# Mutations in a minibinder against a betaproteobacterial monooxygenase

The target was a monooxygenase from unclassified Betaproteobacteria.

Target sequence: MVVVQVLWPQPPQTPDQARAIAERSAPRFRGKPGLLSKHYLRERETGMGGGMYVWESRVAAEAHYNAEWRARMTAENGHEPQVRYFDVPLVVDNTRETVS

Starting binder sequence: GKVEYEEMKNPPEKGSILLYVFTDEKGYVLVVGLEFETDEQLEIFKKEMRKILKENPDLTLKEVKELMKKLVKEFYEKKGFNIKAQGMFMDDQ

Modelled complex:
Amino acid sequence: MVVVQVLWPQPPQTPDQARAIAERSAPRFRGKPGLLSKHYLRERETGMGGGMYVWESRVAAEAHYNAEWRARMTAENGHEPQVRYFDVPLVVDNTRETVS
Amino acid sequence: GKVEYEEMKNPPEKGSILLYVFTDEKGYVLVVGLEFETDEQLEIFKKEMRKILKENPDLTLKEVKELMKKLVKEFYEKKGFNIKAQGMFMDDQ
Repeated sequence: MVVVQVLWPQPPQTPDQARAIAERSAPRFRGKPGLLSKHYLRERETGMGGGMYVWESRVAAEAHYNAEWRARMTAENGHEPQVRYFDVPLVVDNTRETVS
Repeated sequence: GKVEYEEMKNPPEKGSILLYVFTDEKGYVLVVGLEFETDEQLEIFKKEMRKILKENPDLTLKEVKELMKKLVKEFYEKKGFNIKAQGMFMDDQ
């Protein structure tokens, strides 16, 4: 299990606008192989935004965020994506009342 | 494939800002933020963009981005509108 944070500069948005924009992309992530969850992120103080992704494996995540993807996203958006990987040694889930 | 779009105007205290959200049939999204000097300029741009999109219903997201760049430049050259533009393709994973 790995968590990946991807952040980009975003146009100015209200919280309601950010939700509406996120909802348009959400169907692409439903049932996506290897992806356990995505949290859409907005950082108010910087204007950065993107996603926090939970992947089943680092191999699946790295295949997705490859050099071709990075080059394409940089060229299309005019900014290099901020991508950080976090190994997940333990999960406490209070909604499901589990530790795994 | 056909691109759907939505126009979102920011609250007045944020300035004269218009967001376009374009979605293609595969669920990829392009967001374009446009900041105008006045609401009058914003409304003029919005009316012209709606006309152009209606006349060109089969543009891809990349083609829409290029169209927006051209239109912003034209409005500066022909009308003197100083429009600050930021385009962002949403994460496409």

All structures and binding effects described here, however plausible, were computed rather than measured.

## p.Glu6Ser and p.Tyr28Arg

Combining p.Glu6Ser with p.Tyr28Arg left predicted affinity about the same, so the starting binder remained the baseline. Serine gave up the first strand's salt bridge to target Arg24, and the new arginine only grazed target Arg28, against which tyrosine had packed. New contacts between binder Asp91 and target Trp69 may have compensated.

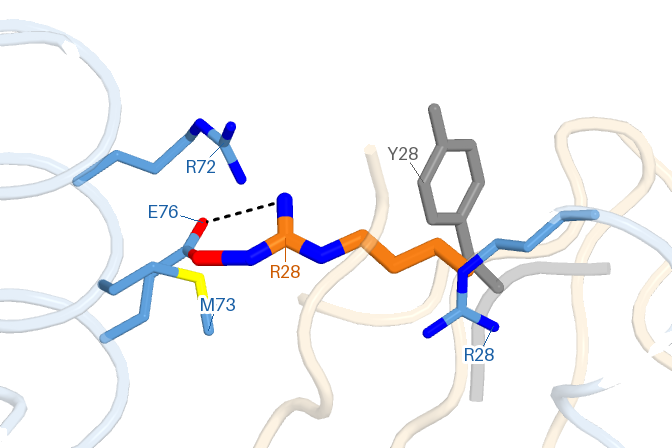
The p.Tyr28Arg site, with the old side chain gray, the new one orange, and target Arg28, Arg72, Met73 and Glu76 blue. Each close-up shows one of several predicted models, with close polar atoms joined by dashes; the text counts only contacts that most of the models share.

## p.Leu19Arg, p.Lys26Gln and p.Lys65Leu

The design carrying p.Leu19Arg, p.Lys26Gln and p.Lys65Leu was predicted to bind worse. Binder Leu19 had rested against target Pro11, Gln13 and Gln17, Lys65 had hydrogen-bonded to the backbone of target Glu76, and Lys26 had made little contact. A charge at position 19 may have disrupted packing, but no reliable binding arrangement emerged to support that inference.

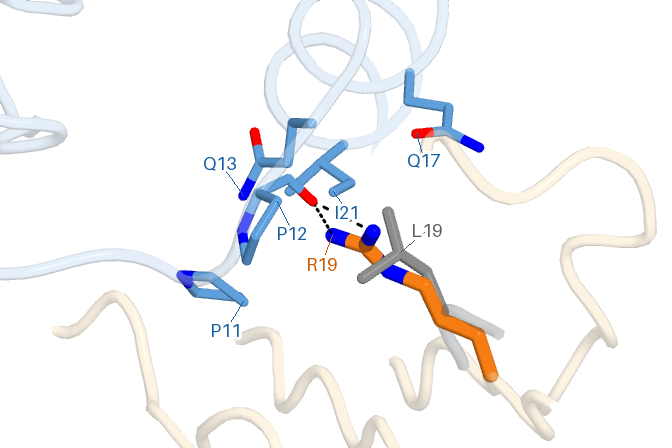
Binder p.Leu19Arg with target Pro11, Gln13, Gln17 and Ile21.

## p.Ile17Tyr and p.Val21Ile

Computed binding went up with p.Ile17Tyr and p.Val21Ile, and both second-strand mutations entered the baseline. Tyrosine kept the packing against target Pro12 and added a hydrogen bond to its backbone. Isoleucine, one carbon larger than valine, reached target Ala20 as well as Ile21 and Arg24. Elsewhere, binder Glu4 gained a salt bridge to target Arg24, while Lys62 lost one to target Glu76. Neither mutation could be credited alone.

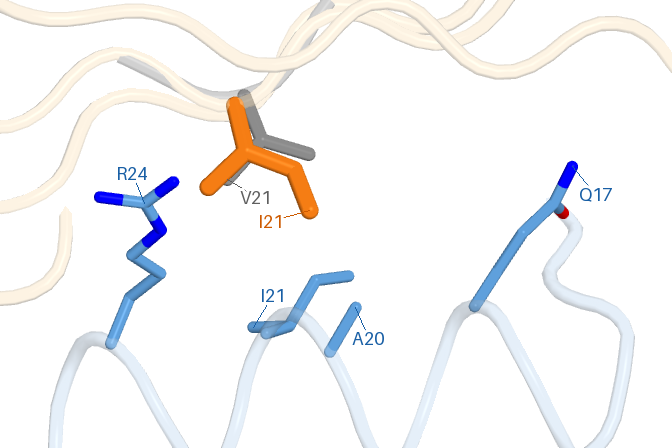
Binder p.Val21Ile among target Gln17, Ala20, Ile21 and Arg24.

## p.Gln86Asn and p.Phe89Leu

The predicted effect of p.Gln86Asn with p.Phe89Leu was roughly neutral, and neither fourth-strand mutation was kept. The shorter Asn86 still met target Pro11 but lost a hydrogen bond to the target Gln10 backbone. Leu89 preserved both the packing against target Glu76 and the backbone bond to target Asn77, suggesting that an aromatic ring was dispensable there.

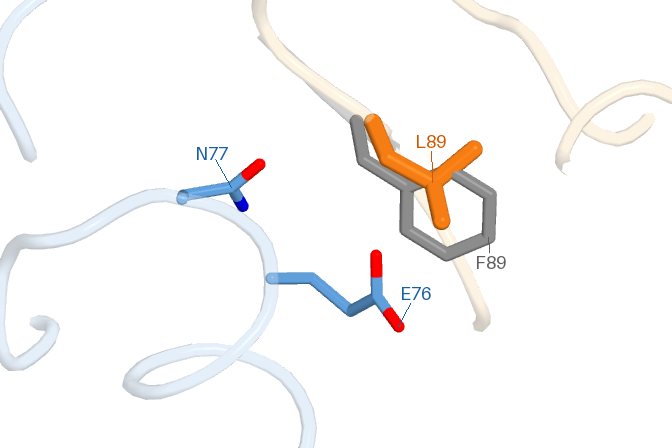
Binder p.Phe89Leu beside target Glu76 and Asn77.

## p.Tyr17Leu, p.Ile21Phe, p.Lys26Arg and p.Asp92Gly

Together, p.Tyr17Leu, p.Ile21Phe, p.Lys26Arg and p.Asp92Gly were predicted to destabilize the complex. Leucine lacked tyrosine's hydrogen bond to target Pro12, and glycine forfeited aspartate's salt bridge to target Lys38. A backbone bond to target Arg28 disappeared at binder position 26 and appeared at 92. Phe21 kept isoleucine's partners, but the binder shifted, obscuring the individual effects.

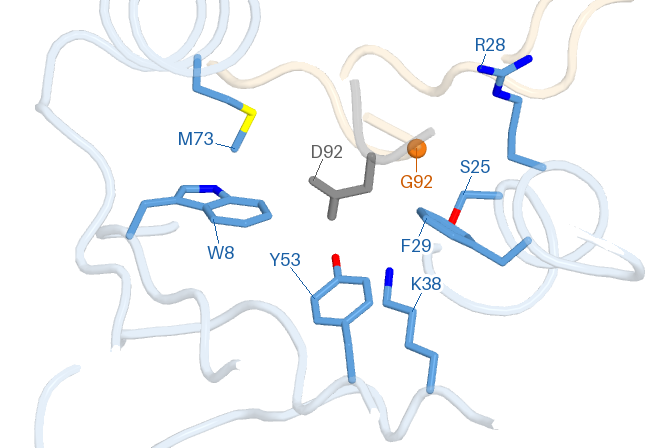
Binder p.Asp92Gly with target Arg28, Phe29 and Lys38.

## p.Tyr17Thr, p.Ile21Val and p.Asp92His

Predicted affinity was lower after p.Tyr17Thr, p.Ile21Val and p.Asp92His. Threonine made no persistent contact where tyrosine had held target Pro12, and valine no longer reached target Ala20, so both were probably too short. In the binder's tail, His92 leaned on target Met73 in place of aspartate's contacts with target Phe29 and Lys38.

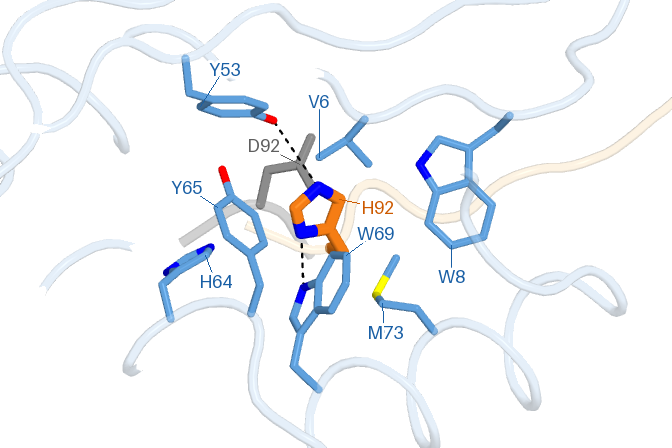
Binder p.Asp92His with target Trp8, Trp69 and Met73.

## p.Glu6Lys, p.Asn10Leu, p.Tyr17Leu and p.Phe89Val

With p.Glu6Lys, p.Asn10Leu, p.Tyr17Leu and p.Phe89Val, computed binding went down. Lys6 replaced a salt bridge with a probably repulsive positive charge beside target Arg24. The two leucines could not supply the former hydrogen bonds to target Gln17 and Pro12, although Leu10 packed against both. Val89 touched target Trp8 and Asn77 but lost the backbone bond to the latter.

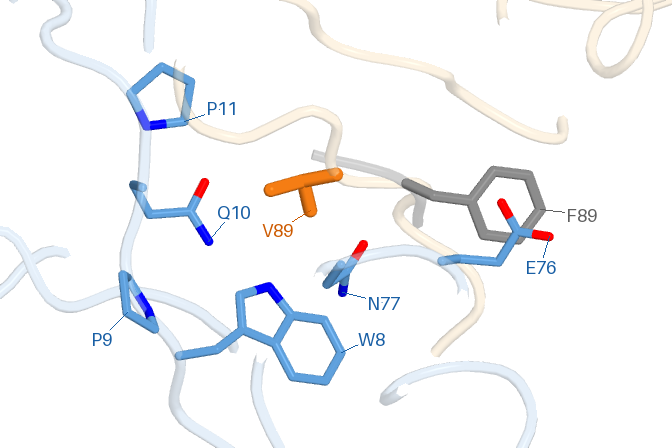
Binder p.Phe89Val near target Trp8, Glu76 and Asn77.

## p.Asn10Phe and p.Asp91Thr

The loop mutations p.Asn10Phe and p.Asp91Thr had a negative predicted effect. Phenylalanine exchanged a hydrogen bond to target Gln17 for packing against that residue and target Pro12. Threonine lost aspartate's salt bridge to target Arg72 and its backbone bond to target Trp69. New hydrogen bonds from binder Thr23 and Gly27 apparently did not make up the difference.

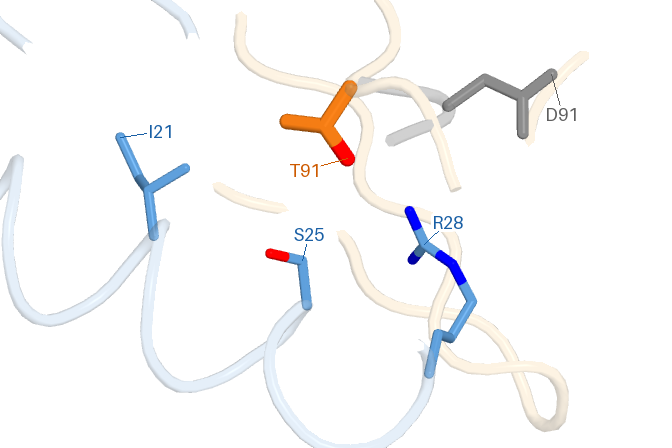
Binder p.Asp91Thr with target Ile21, Ser25 and Arg28, the old binder overlaid on the new pose.

## p.Lys65Thr and p.Gln93Trp

Introducing p.Lys65Thr and p.Gln93Trp lowered predicted affinity. On the binder's second helix, the short, neutral threonine could not reproduce lysine's salt bridge and hydrogen bond to target Glu76. The terminal tryptophan left target Lys32 and His64, which Gln93 had bound through its backbone, for target Trp8, Met73 and Lys38. The added nonpolar contact seemingly did not offset the polar losses.

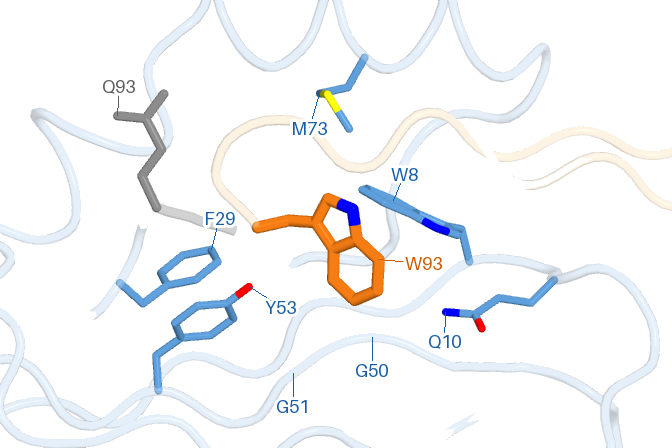
Binder p.Gln93Trp with target Trp8, Phe29 and Met73, the old binder overlaid on the new pose.

## p.Tyr17Phe, p.Ile21Leu, p.Asp91Glu and p.Asp92Asn

Computed binding went down sharply with p.Tyr17Phe, p.Ile21Leu, p.Asp91Glu and p.Asp92Asn. Lacking the hydroxyl, Phe17 packed against target Pro12 without a hydrogen bond, while Leu21 missed target Ala20. Glu91 retained the salt bridge to target Arg72 but lost the bond to target Trp69, and neutral Asn92 lost the salt bridge to target Lys38. Each mutation was chemically conservative, yet their costs may have accumulated.

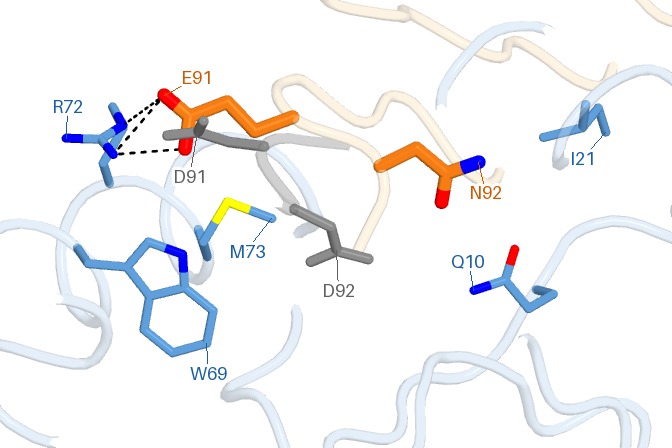
Binder p.Asp92Asn and p.Asp91Glu with target Trp69, Arg72 and Met73, the old binder overlaid on the new pose.

## p.Tyr17Trp, p.Tyr28Asp, p.Met88Tyr and p.Met90Thr

A design with p.Tyr17Trp, p.Tyr28Asp, p.Met88Tyr and p.Met90Thr was predicted to bind worse. Binder Asp28 gained a salt bridge to target Arg28, and Tyr88 a hydrogen bond to target Gln10. However, Trp17 lost the hydrogen bond to target Pro12, and the small, polar Thr90 scarcely reached target Ile21, where methionine had packed. Those losses perhaps outweighed the gains.

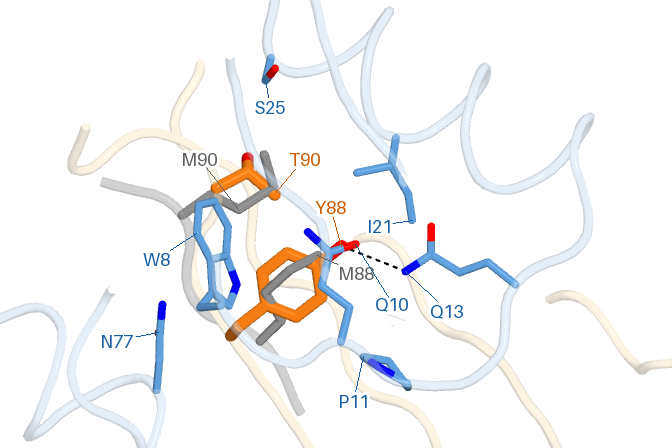
Binder p.Met88Tyr and p.Met90Thr with target Trp8, Gln10, Pro11 and Ile21.

## p.Tyr28Arg, p.Met88Phe, p.Asp92Asn and p.Gln93Asn

The combination of p.Tyr28Arg, p.Met88Phe, p.Asp92Asn and p.Gln93Asn was predicted to stabilize the complex and became the baseline. Phe88 presented a rigid ring to methionine's former partners, target Trp8, Gln10 and Pro11. Asn93 still bonded to target Lys32 and His64, adding packing against target Trp69 and a hydrogen bond to target Arg72. Because binder positions 28 and 92 lost contact, 88 and 93 were the likelier contributors, though neither was isolated.

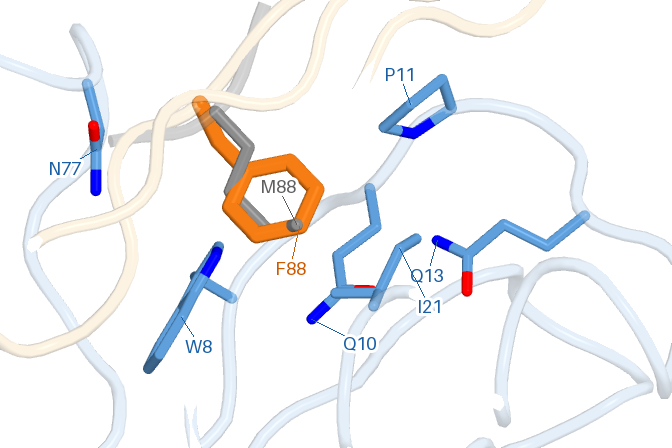
Binder p.Met88Phe beside target Trp8, Gln10 and Pro11.

## p.Ile21Phe, p.Phe89Lys, p.Asp91Leu and p.Asn93Trp

For p.Ile21Phe, p.Phe89Lys, p.Asp91Leu and p.Asn93Trp, the predicted effect was negative. Trp93 lost all of asparagine's contacts, and the binder shifted, with Tyr17 no longer hydrogen-bonded to target Pro12. Phe21 and Lys89 kept their predecessors' partners, while Leu91 settled against target Arg24 and Ser25. The missing polar attachment at the terminus was a plausible cause.

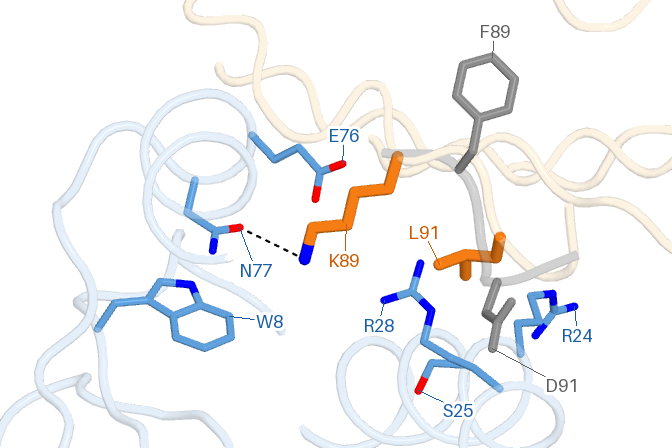
Binder p.Asp91Leu and p.Phe89Lys with target Arg24, Ser25, Glu76 and Asn77, the old binder overlaid on the new pose.

## p.Glu4Phe, p.Ile21Ala, p.Lys26His and p.Asp91Glu

The mutations p.Glu4Phe, p.Ile21Ala, p.Lys26His and p.Asp91Glu gave lower predicted affinity. Phe4 could not form glutamate's salt bridge to target Arg24, and Ala21 surrendered most of the packing on the same target helix. These losses seemingly mattered more than the new backbone bond from His26 to target Arg28, or Glu91's contacts with target Trp69, Arg72 and Met73.

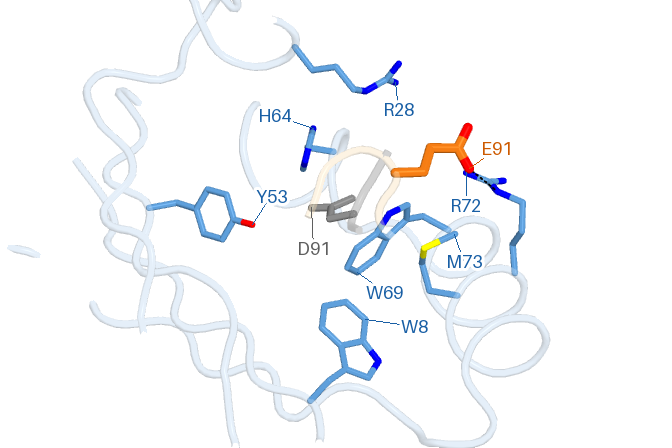
Binder p.Asp91Glu near target Trp69, Arg72 and Met73.

## p.Met68Arg, p.Gly87Ala and p.Asn93Gln

Predicted affinity was higher with p.Met68Arg, p.Gly87Ala and p.Asn93Gln, all of which were carried forward. The longer Gln93 preserved asparagine's hydrogen bonds and also packed against target His64. Ala87 only brushed target Pro11 and Asn77, although replacing glycine may have steadied the fourth strand. Binder position 68 had no lasting target contact before or after, leaving its role unexplained.

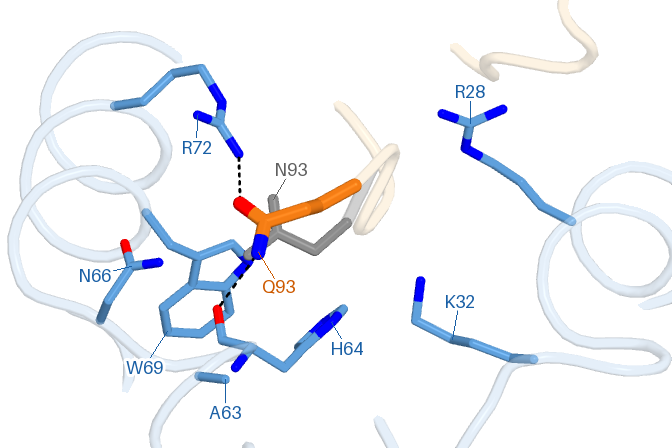
Binder p.Asn93Gln among target Lys32, His64, Trp69 and Arg72.

## p.Ile44Glu and p.Tyr76Asn

The helix mutations p.Ile44Glu and p.Tyr76Asn were predicted to destabilize the complex greatly. Neither position steadily touched the target before or after, so direct contacts offered no explanation. Replacing large hydrophobic side chains with polar ones may have disturbed the binder's fold, consistent with the loss of packing by binder Met8, Leu19 and Asp91.

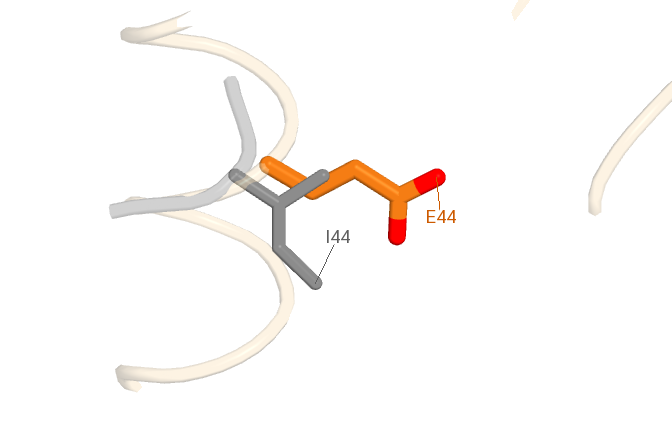
Binder p.Ile44Glu, with no target residue close enough to be drawn.

## p.Val3Ile and p.Asn92Asp

With p.Val3Ile and p.Asn92Asp, the design was predicted to bind better and replaced the baseline. Asp92 kept asparagine's backbone hydrogen bond to target Arg28, and its restored charge formed a salt bridge with target Arg72. This was the more evident explanation, since binder position 3 made no sustained target contact, but an indirect contribution from isoleucine remained possible.

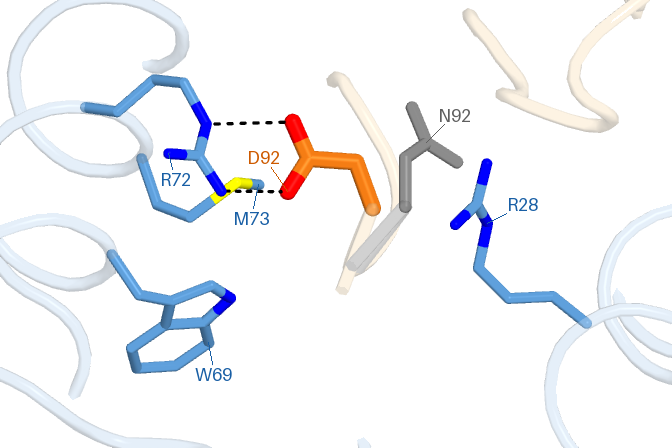
Binder p.Asn92Asp with target Arg28, Trp69, Arg72 and Met73.

## p.Leu19Val, p.Val29Ile, p.Ala87Ile and p.Gln93His

After p.Leu19Val, p.Val29Ile, p.Ala87Ile and p.Gln93His, predicted affinity was far lower. Binder Leu19 had packed against target Gln17 and Ile21, Val29 against target Arg24 and Ser25, and Ala87 had skimmed target Pro11. Resizing these strand residues or disturbing Gln93's hydrogen bonds could have spoiled the fit, but the binder could not be placed reliably enough to tell.

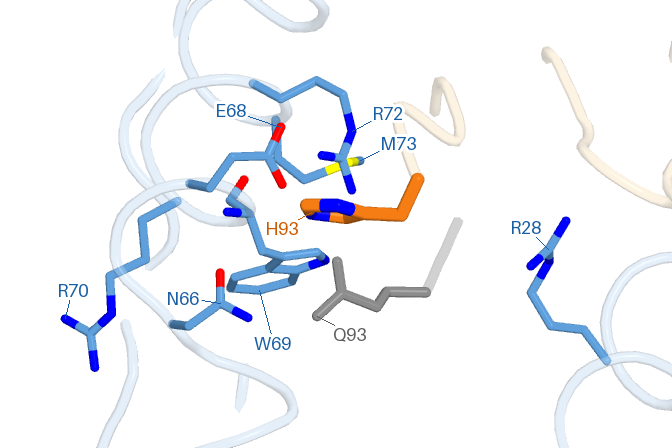
Binder p.Gln93His with target Arg28, Trp69 and Arg72, the variant overlaid on the earlier design's pose.

## The resulting binder and the target's preferences

The best design overall was the baseline established by p.Val3Ile and p.Asn92Asp: GKIEYEEMKNPPEKGSYLLYIFTDEKGRVLVVGLEFETDEQLEIFKKEMRKILKENPDLTLKEVKELRKKLVKEFYEKKGFNIKAQAFFMDDQ

It had a confidently modelled interface and was predicted to bind far better than the starting binder. It retained p.Val3Ile, p.Ile17Tyr, p.Val21Ile, p.Tyr28Arg, p.Met68Arg, p.Gly87Ala and p.Met88Phe, while positions 92 and 93 had returned to their original residues.

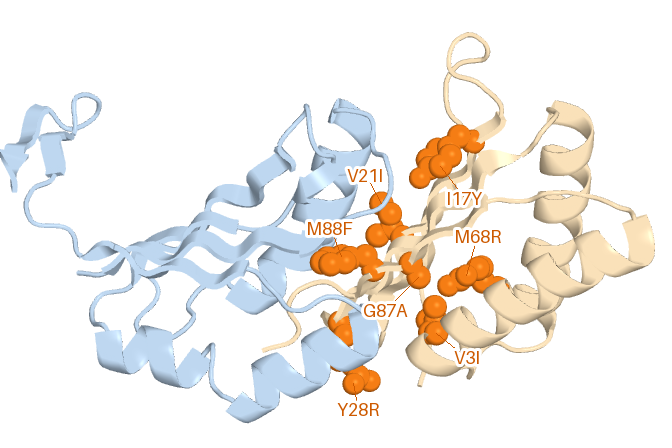
The final complex, with the target pale blue, the binder pale orange and side chains differing from the start as orange spheres.

The predictions favored close hydrophobic packing along the binder's strands: Leu19, Ile21 and Val29 against the target helix spanning Gln17 to Ser25, and Phe88 against target Trp8 and Pro11. At binder position 17 they favored tyrosine, which both packed against target Pro12 and hydrogen-bonded to it.

Around this patch they favored polar partners: binder Glu4 and Glu6 for target Arg24, Asn10 for target Gln17, and Lys65 for target Glu76. The preferred binder tail combined Asp91, hydrogen-bonded to target Tyr53, His64 and Trp69, with Asp92, paired with target Arg72, and Gln93, bonded to target Lys32, Ala63, His64 and Arg72.

Designs predicted to bind worse included those with a positive charge at binder position 6 or 19, replacements for Tyr17 or Ile21, an aromatic residue at 93, or polar replacements for Ile44 and Tyr76. Because mutations always came in groups, each of these single-position preferences remained an inference.